The target is a putative glutathione-dependent formaldehyde-activating enzyme from Vibrio.

Target sequence: MHSPINIKCLCGLVTLQLTHLPERFSVCHCSSCQTWNGGPTMMAPCGENVVVLGKEHVKEYRSSEWARRAFCKECGSHMYSRFVNTGTFNIPAGHFASFAQMTMETQYFIDRKPGYYSFEDESETLTSEEVFALFTQSS

Starting binder, a nanobody numbered sequentially along its chain: EVQLVESGGGVVQPGGSLRLSCVASRIKKTIKAMAWYRQTPGNQRDWLATIPSYDLTIYADSVKGRFTVSRDNAKNTVYLQMNSLRPEDTALYYCRDNRRGYWGQGTLVTVSS

Here is the predicted structure of the unmutated complex.
């Protein structure tokens, strides 16, 4: 499947265009994600080749030294995040629910996950210490 | 439920080496990320290293360059190769199944002259 894919916010004013569907997503249980989403963030890496249409309706919030979170300022839909160092788009996996079959790859910050939910999917799980070590070792 | 058994602990002189093993049993499917920890009396367990099933291994700064984690999926076993051992490496060593939070019983390593 190489046809363009259009991902829209709830109100339709922001569109993300992609050329490839993601095959995997990861889950973040950290407190920032819980606060931002009201639950864990499920994010699919979509590379650098993402076109943002309706940029005038997008607000980016720098949530940390490493990440920017972007949402439609008219309807609040979370559209993507980007790591500052890579420029890669990470798109909430829910935007692909009708398009893609995806596998849960890794759960980050498993030690910070609230006790009231769990995923049955087989995935890698990393604690906070492991996540921080991973990102400092990957250069 | 997964059961984890550590082995290979013992007494070794400073500068020496040991290889620890962690055998996992009662596994339904492929072992996912497995980790090594150590604990001295009165202290929390300290994370040392993690080996995910597909990704690069990860080490705590305190042991990077001295310890190496590997796995043998055919034997459901994870290894910790410990080199250049120091007296401060004396501890009870545990493996852990990160997904389920299970711990082994531990294996004692003593580094002394």
């Amino acid at each position: 499947m190489h046809s363009p894919i259009n991902i829209k916010c709830l109100c339709g004013l922001v569109t993300l265009q992609l050329t490839h569907l993601p095959e995997r997503f990861s889950v973040c249980h950290c407190s920032s994600c819980q606060t931002w989403n009201g639950g864990p963030t499920m994010m699919a890496p979509c590379g650098e080749n993402v076109v943002v249409l309706g940029k005038e309706h997008v607000k980016e919030y720098r949530s940390s030294e490493w990440a920017r979170r972007a949402f439609c300022k008219e309807c609040g839909s979370h559209m993507y995040s980007r790591f500052v160092n890579t420029g890669t788009f990470n798109i909430p996996a829910g935007h692909f629910a009708s398009f893609a079959q995806m596998t849960m790859e890794t759960q980050y910050f498993i030690d910070r996950k609230p006790g009231y939910y769990s995923f049955e999917d087989e995935s890698e799980t990393l604690t906070s210490e492991e996540v921080f070590a991973l990102f400092t070792q990957s250069s | 439920e997964v059961q984890l058994v550590e082995s290979g602990g013992g007494v070794v002189q400073p500068g020496g080496s040991l290889r620890l093993s962690c055998v996992a049993s009662r596994i339904k499917k492929t072992i996912k990320a497995m980790a090594w920890y150590r604990q001295t009396p009165g202290n929390q367990r300290d994370w040392l290293a993690t080996i995910p099933s597909y990704d690069l291994t990860i080490y705590a700064d305190s042991v990077k360059g001295r310890f190496t984690v590997s796995r043998d999926n055919a034997k459901n076993t994870v290894y910790l190769q410990m080199n250049s051992l120091r007296p401060e490496d004396t501890a009870l060593y545990y493996c852990r199944d990160n997904r389920r939070g299970y711990w082994g019983q531990g294996t004692l390593v003593t580094v002394s002259s």

All structures and outcomes described here are computational predictions, assessed at the binding interface, and none has been measured.

For Tyr59→Ala, in CDR2 of the binder, predicted binding to the target is steady. The starting design has no reliably modelled position on the target, so there are no earlier contacts to compare. In the mutant, the backbone of Ala59 forms a hydrogen bond with Gln137, a helical residue of the target. Such a bond does not require a particular side chain, and its appearance brings no evident advantage. The starting design remains the current lead.

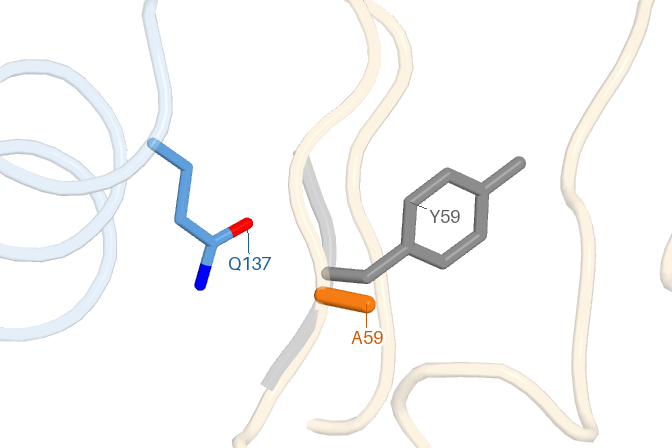
Tyr59→Ala is shown beside target Gln137, with the old side chain in gray, the new one in orange and the target in blue. Each close-up shows one of several predicted models, with close polar atoms joined by dashes; some don't hold up in repeat predictions, and the text doesn't count them.

Relative to the current lead, Arg99→His in CDR3 is not predicted to alter the association with the target. A long, positively charged side chain gives way to a shorter ring that is mostly neutral at physiological pH. Neither version can be placed on the target with confidence, so the result says little about what this position prefers. The mutation is not retained.

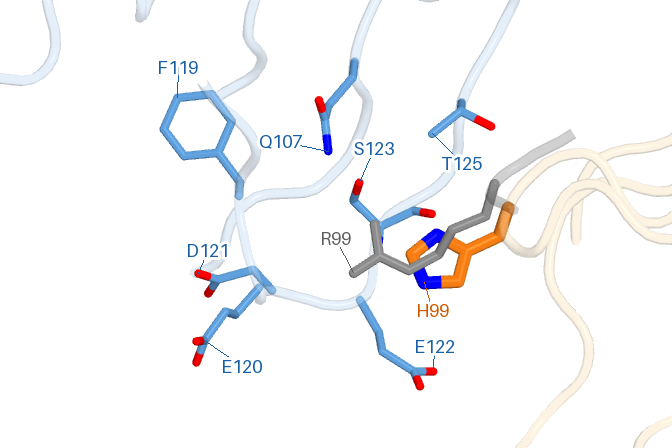
Arg99→His is shown with target Gln107, the stretch from Phe119 to Ser123, and Thr125.

Following Asn98→Tyr, also in CDR3, the binder is expected to bind the target more weakly. Its placement is uncertain both before and after the change, and no specific lost contact can be blamed. Asparagine has a compact amide that both donates and accepts hydrogen bonds, and a large aromatic ring may be a poor substitute for that geometry. Asn98 stays.

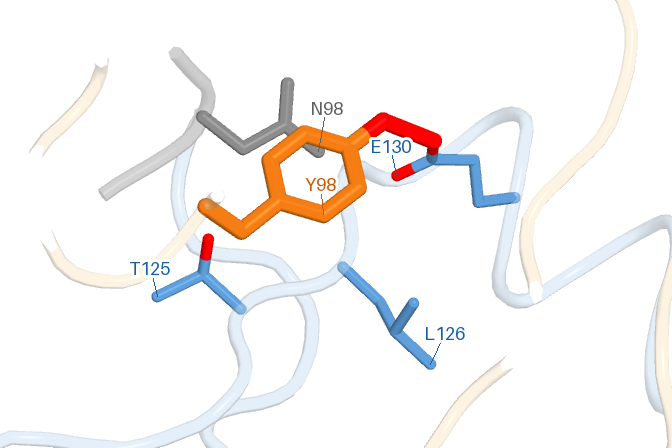
Asn98→Tyr is shown with target Thr125, Leu126 and Glu130.

For Thr50→Ile, in CDR2, computed binding to the target is lower. Both side chains branch at the β-carbon, but isoleucine is larger and lacks the hydroxyl group. The loss of a small hydrogen-bonding group is a plausible cause, although neither model settles into a dependable binding arrangement that could confirm it. The current lead keeps its threonine.

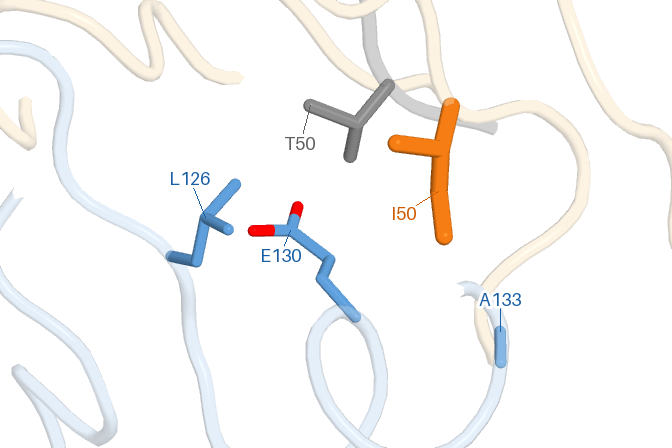
Thr50→Ile is shown with target Leu126, Glu130 and Ala133.

Compared with the current lead, Asn98→Asp is predicted to weaken the association. The orientation of the binder is again unresolved. Aspartate nearly preserves the shape of asparagine, but it carries a negative charge and its side chain cannot normally donate a hydrogen bond. Taken with the tyrosine mutant, this suggests that position 98 of the binder needs both small size and a neutral donor group. The mutation is discarded.

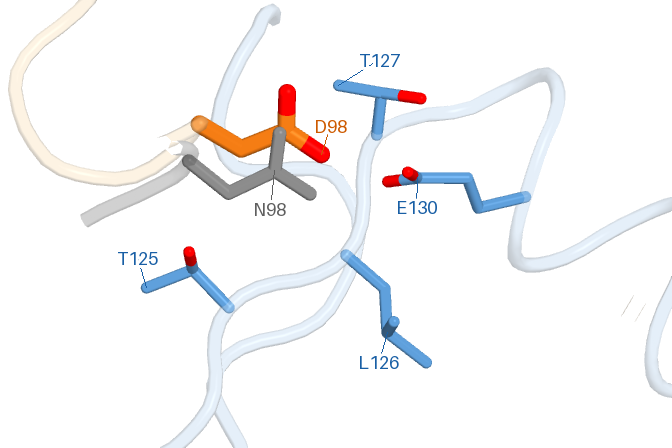
Asn98→Asp is shown with target Thr125, Leu126, Thr127 and Glu130.

Following Thr50→Arg, the binder is modelled as binding more weakly. No trustworthy contacts are available for either residue. Arginine offers hydrogen-bond donors and a positive charge, yet it shares the fate of isoleucine, so polarity alone appears insufficient. Both replacements are larger than threonine, which points tentatively to a need for a short side chain here. The starting design is still the current lead.

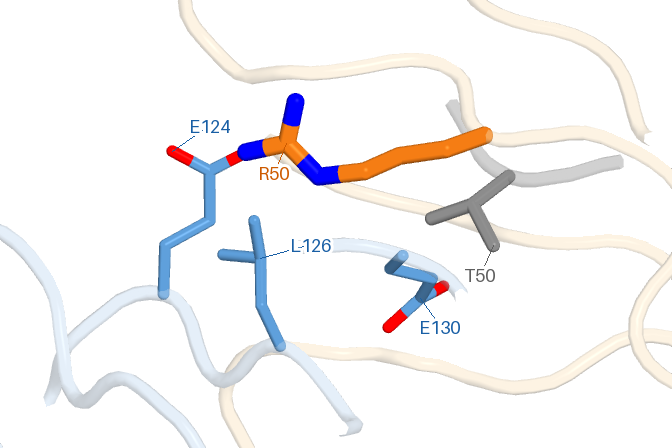
Thr50→Arg is shown with target Glu124, Leu126 and Glu130.

For Arg100→Lys, in CDR3, predicted binding is higher. The binder can now be located on the target, although Lys100 itself makes no persistent contact with it. The mutation preserves the positive charge while replacing the broad guanidinium group with a smaller amine. Direct contacts do not explain the gain, which may instead reflect how the loop is arranged. This mutant becomes the current lead.

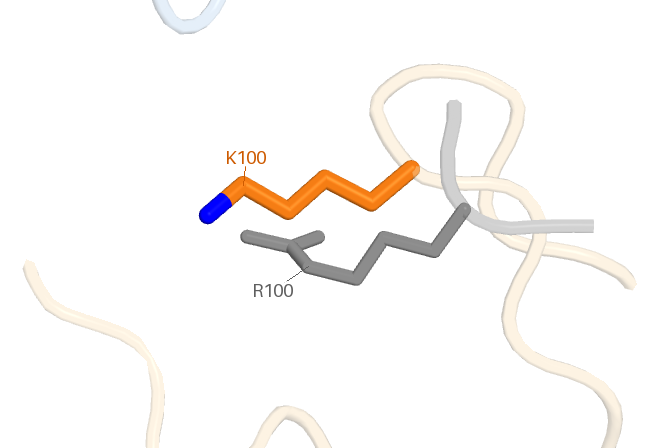
Arg100→Lys is shown with no target residue near enough to be drawn.

Relative to this new lead, Pro52→Leu in CDR2 strengthens the predicted association with the target. Pro52 only grazes Glu124, in a strand of the target, whereas Leu52 brushes both Glu124 and the nearby Leu126. The longer aliphatic side chain is a reasonable partner for another leucine, but these contacts are light. Removing the proline ring also relaxes a backbone constraint, which could help the loop fit against the strand. Leu52 is carried forward with Lys100.

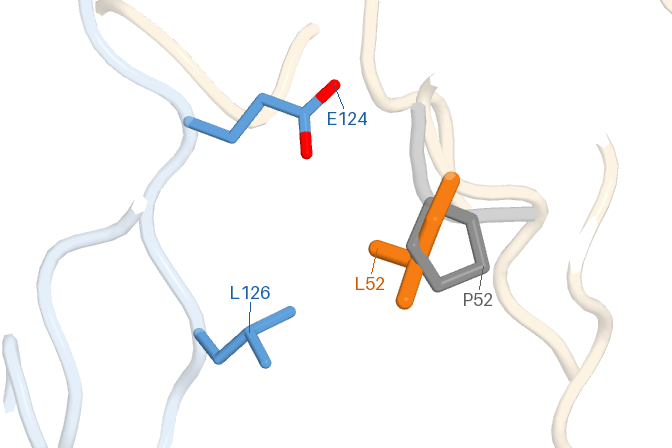
Pro52→Leu is shown with target Glu124 and Leu126.

Following Tyr59→Arg, the binder is expected to bind about as strongly as before. Tyr59 in the current lead hydrogen-bonds to target Gln137 through its backbone, and Arg59 does the same. Elsewhere, the backbone of binder Ala33 gains a hydrogen bond to target Glu124. Neither that bond nor the added charge yields a clear benefit, and the current lead is unchanged.

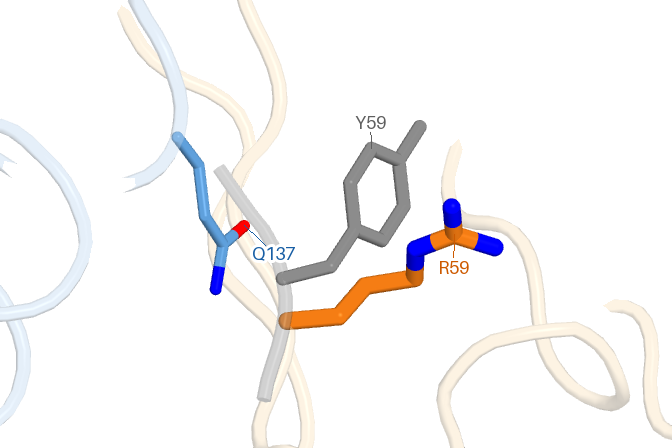
Tyr59→Arg is shown with target Gln137.

For Tyr54→His, in CDR2, modelled binding holds steady. Tyr54 forms a hydrogen bond with Arg24 of the target, while the shorter histidine has no lasting contact with the target at all. Since the bond disappears without an evident penalty, it probably contributes little to the interface. The mutant offers no advantage either, and Tyr54 is kept.

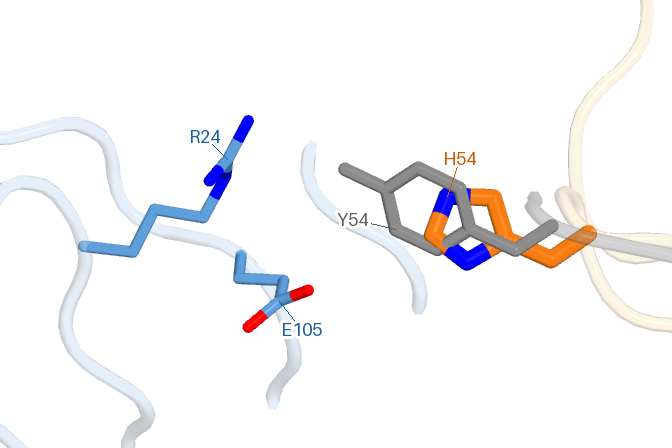
Tyr54→His is shown with target Arg24 and Glu105.

Against the current lead, Tyr59→Ile leaves the predicted association essentially unaltered. The backbone hydrogen bond to target Gln137 survives, although binder Arg99 no longer packs against target Glu122. Alanine, arginine and isoleucine have now each matched tyrosine despite their very different chemistry. The simplest inference is that position 59 participates through its main chain and that its side chain matters little. The mutation is not adopted.

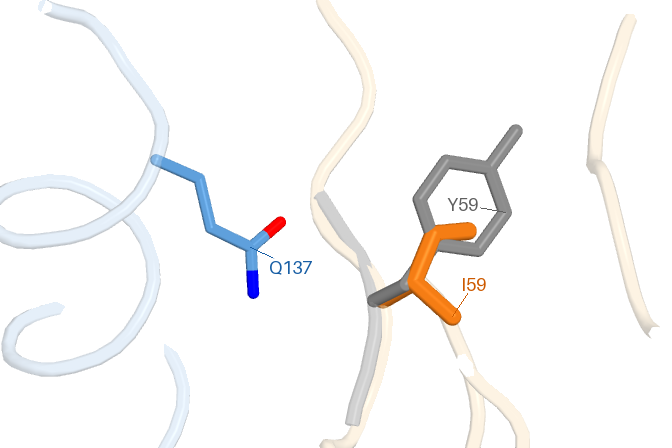
Tyr59→Ile is shown with target Gln137.

After Tyr54→Phe, the binder is predicted to hold the target as strongly as before. Phenylalanine retains the ring but lacks the hydroxyl, and it loses the hydrogen bond to target Arg24 without finding another regular partner. The bond between Trp47, in the binder framework, and target Glu130 is also lost. The result agrees with the histidine mutant in suggesting that the Arg24 contact is dispensable. The current lead stands.

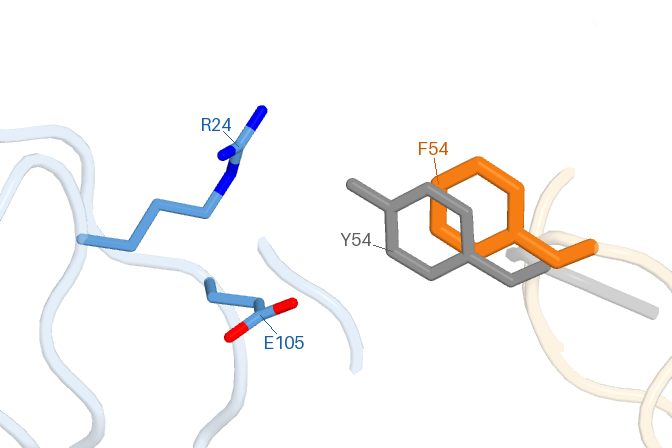
Tyr54→Phe is shown with target Arg24 and Glu105.

For Leu52→Phe, computed binding to the target is lower. Where leucine lightly touches target Glu124 and Leu126, phenylalanine packs against Leu126 and Leu134, an apparently good hydrophobic match. The binder also gains hydrogen bonds from the Ala33 backbone to Glu124 and from Arg96 to Thr125, along with packing of Arg99 on Ser123. However, binder Ser53 loses both its backbone and side-chain hydrogen bonds to Glu124, and Trp47 loses its bond to Glu130.

The larger ring may therefore gain its packing at the cost of displacing the neighbouring polar contacts. Because loss of the Trp47 bond is tolerated in the Tyr54→Phe mutant, the Ser53 bonds are the likelier explanation. Leucine, which outperforms both proline and phenylalanine, is retained.

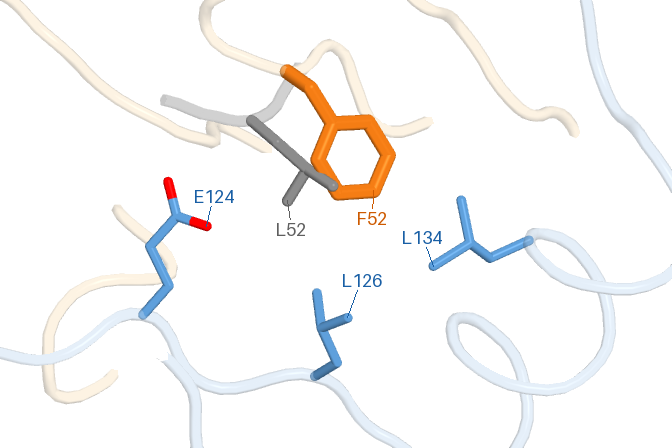
Leu52→Phe is shown with target Glu124, Leu126 and Leu134.

Relative to the current lead, Leu56→Phe in CDR2 makes no appreciable difference to the predicted association. Leu56 rests against Leu134 in the target helix, and Phe56 preserves that contact while extending to Ser138. Either hydrophobic side chain seems able to cover Leu134, and additional contact with a small polar residue may be worth little. Leu56 remains in place.

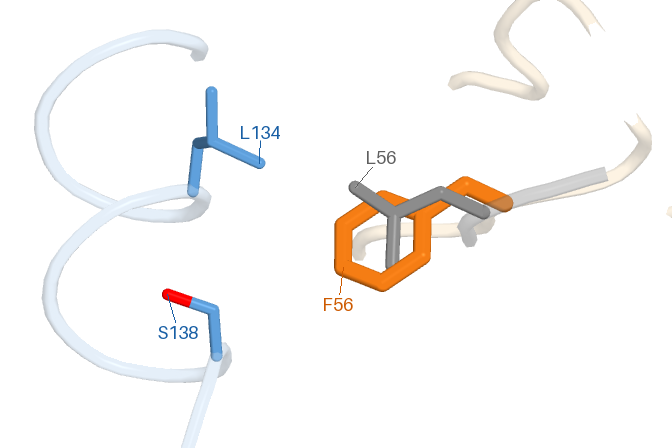
Leu56→Phe is shown with target Leu134 and Ser138.

Following Arg99→Lys, the binder is expected to bind with much the same strength. Arg99 packs against target Glu122 and forms a salt bridge with it. Lys99 instead donates hydrogen bonds to the target backbone at Phe119 and Asp121, packs against Thr125 and bonds to that residue through its own backbone. These two ways of engaging the acidic loop and adjoining strand appear roughly equivalent, so the salt bridge does not seem essential. The current lead keeps arginine.

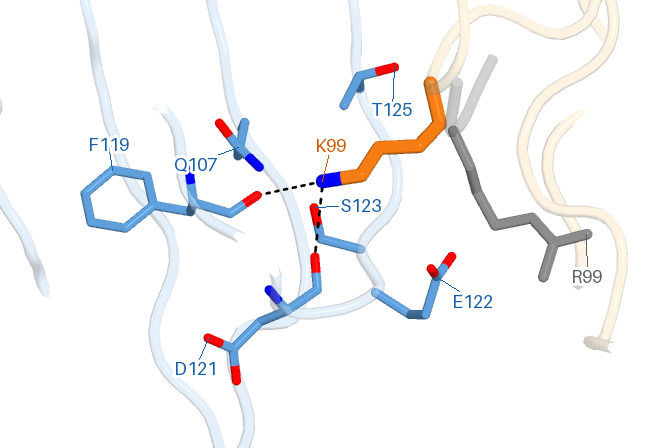
Arg99→Lys is shown with target Gln107, Phe119, Asp121, Glu122, Ser123 and Thr125.

For Gly101→Lys, in CDR3, predicted binding is higher. Neither residue maintains a contact with the target. Elsewhere, binder Leu52 now packs against Glu124, while the Trp47 bond to Glu130, the main-chain bond between Asn98 and Thr125, and the packing of Arg99 on Glu122 all disappear. These changes do not readily account for an improvement. Lysine may restrict a flexible loop, or its charge may complement the glutamate-rich target surface from a distance. The mutation joins Leu52 and Lys100 in the current lead.

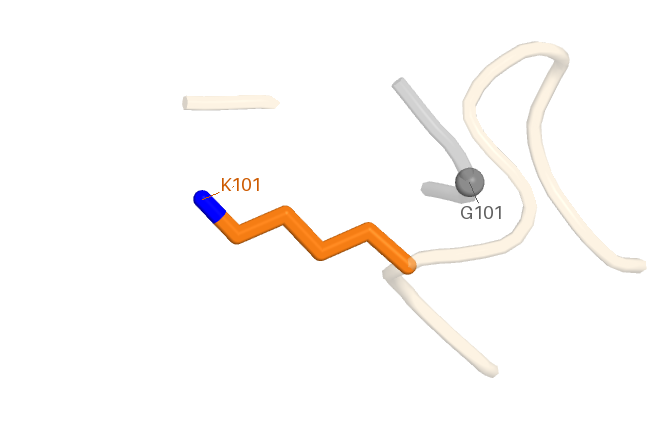
Gly101→Lys is shown with no target residue close enough to appear.

Compared with the current lead, Asp55→Gly in CDR2 is predicted to strengthen the association. Position 55 has no consistent target contact in either form, but the surrounding interface shifts. Binder Lys32 now packs against Ser123, the Ala33 backbone bonds to Glu124, and Trp47 recovers its bond to Glu130. In exchange, Leu52 no longer packs on Leu126, Ile58 leaves Glu130, and the Asn98 backbone loses a hydrogen bond to Thr125. Removing a carboxylate may reduce repulsion from the acidic target, and glycine may let the loop turn more easily, though this mutant cannot separate the two effects. Gly55 is retained.

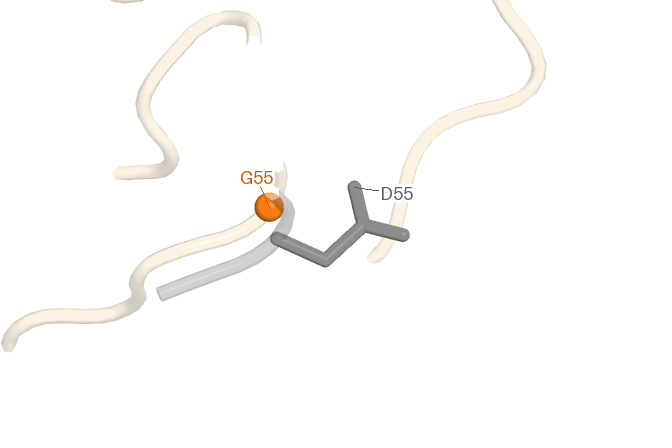
Asp55→Gly is shown with no target residue within drawing range.

The best design overall thus carries Pro52→Leu/Asp55→Gly/Arg100→Lys/Gly101→Lys. Its predicted binding is far better than that of the starting design, although the modelled interface is only moderately certain.

Final binder sequence: EVQLVESGGGVVQPGGSLRLSCVASRIKKTIKAMAWYRQTPGNQRDWLATILSYGLTIYADSVKGRFTVSRDNAKNTVYLQMNSLRPEDTALYYCRDNRKKYWGQGTLVTVSS

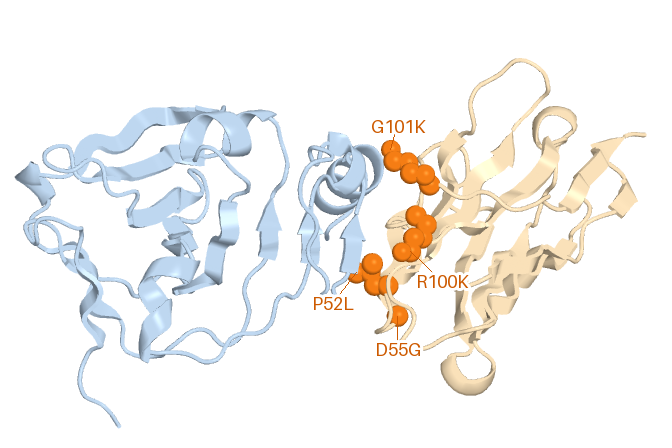
The final complex is shown with the target in pale blue, the binder in pale orange and the side chains that differ from the start as orange spheres.

The predictions favor a binder that follows the target's acidic loop at Glu120 to Glu122, the strand from Glu124 to Leu126, and the helix from Glu129 to Gln137. Along the loop and strand, binder Lys29 bonds to the Glu120 backbone and packs on Glu122, Lys32 lies across Glu122 to Glu124, and Arg99 rests on Thr125. Glu124 is a focal point, forming hydrogen bonds with binder Ser53 and the Ala33 backbone while Leu52 and Tyr54 pack against it. Glu130 is another, bonding to binder Trp47, Thr50 and Asn98, the last of which also bonds to the Thr125 backbone. Hydrophobic coverage comes from Trp47 over Ala133 and from Ile58 over Leu126, Ala133 and Leu134, while the binder backbone at Thr57 and Tyr59 engages Gln137. Several of these residues, including Lys29, Lys32, Trp47, Ser53 and Ile58, are unmutated throughout, so their roles rest on the model alone.

Among the binder positions tested, the predictions favor small, neutral hydrogen-bond donors at 50 and 98, a medium-sized aliphatic side chain at 52, glycine at 55, and lysine at 100 and 101, with the last three apparently acting indirectly. Positions 54, 56, 59 and 99 tolerate the substitutions tried. The changes to avoid are larger side chains at 50 and 98, an aromatic ring at 52, and negative charge at 55 or 98. Positive charge may suit this acidic surface, but it is not predicted to help everywhere, and added packing is a poor bargain when it costs the hydrogen bonds to Glu124.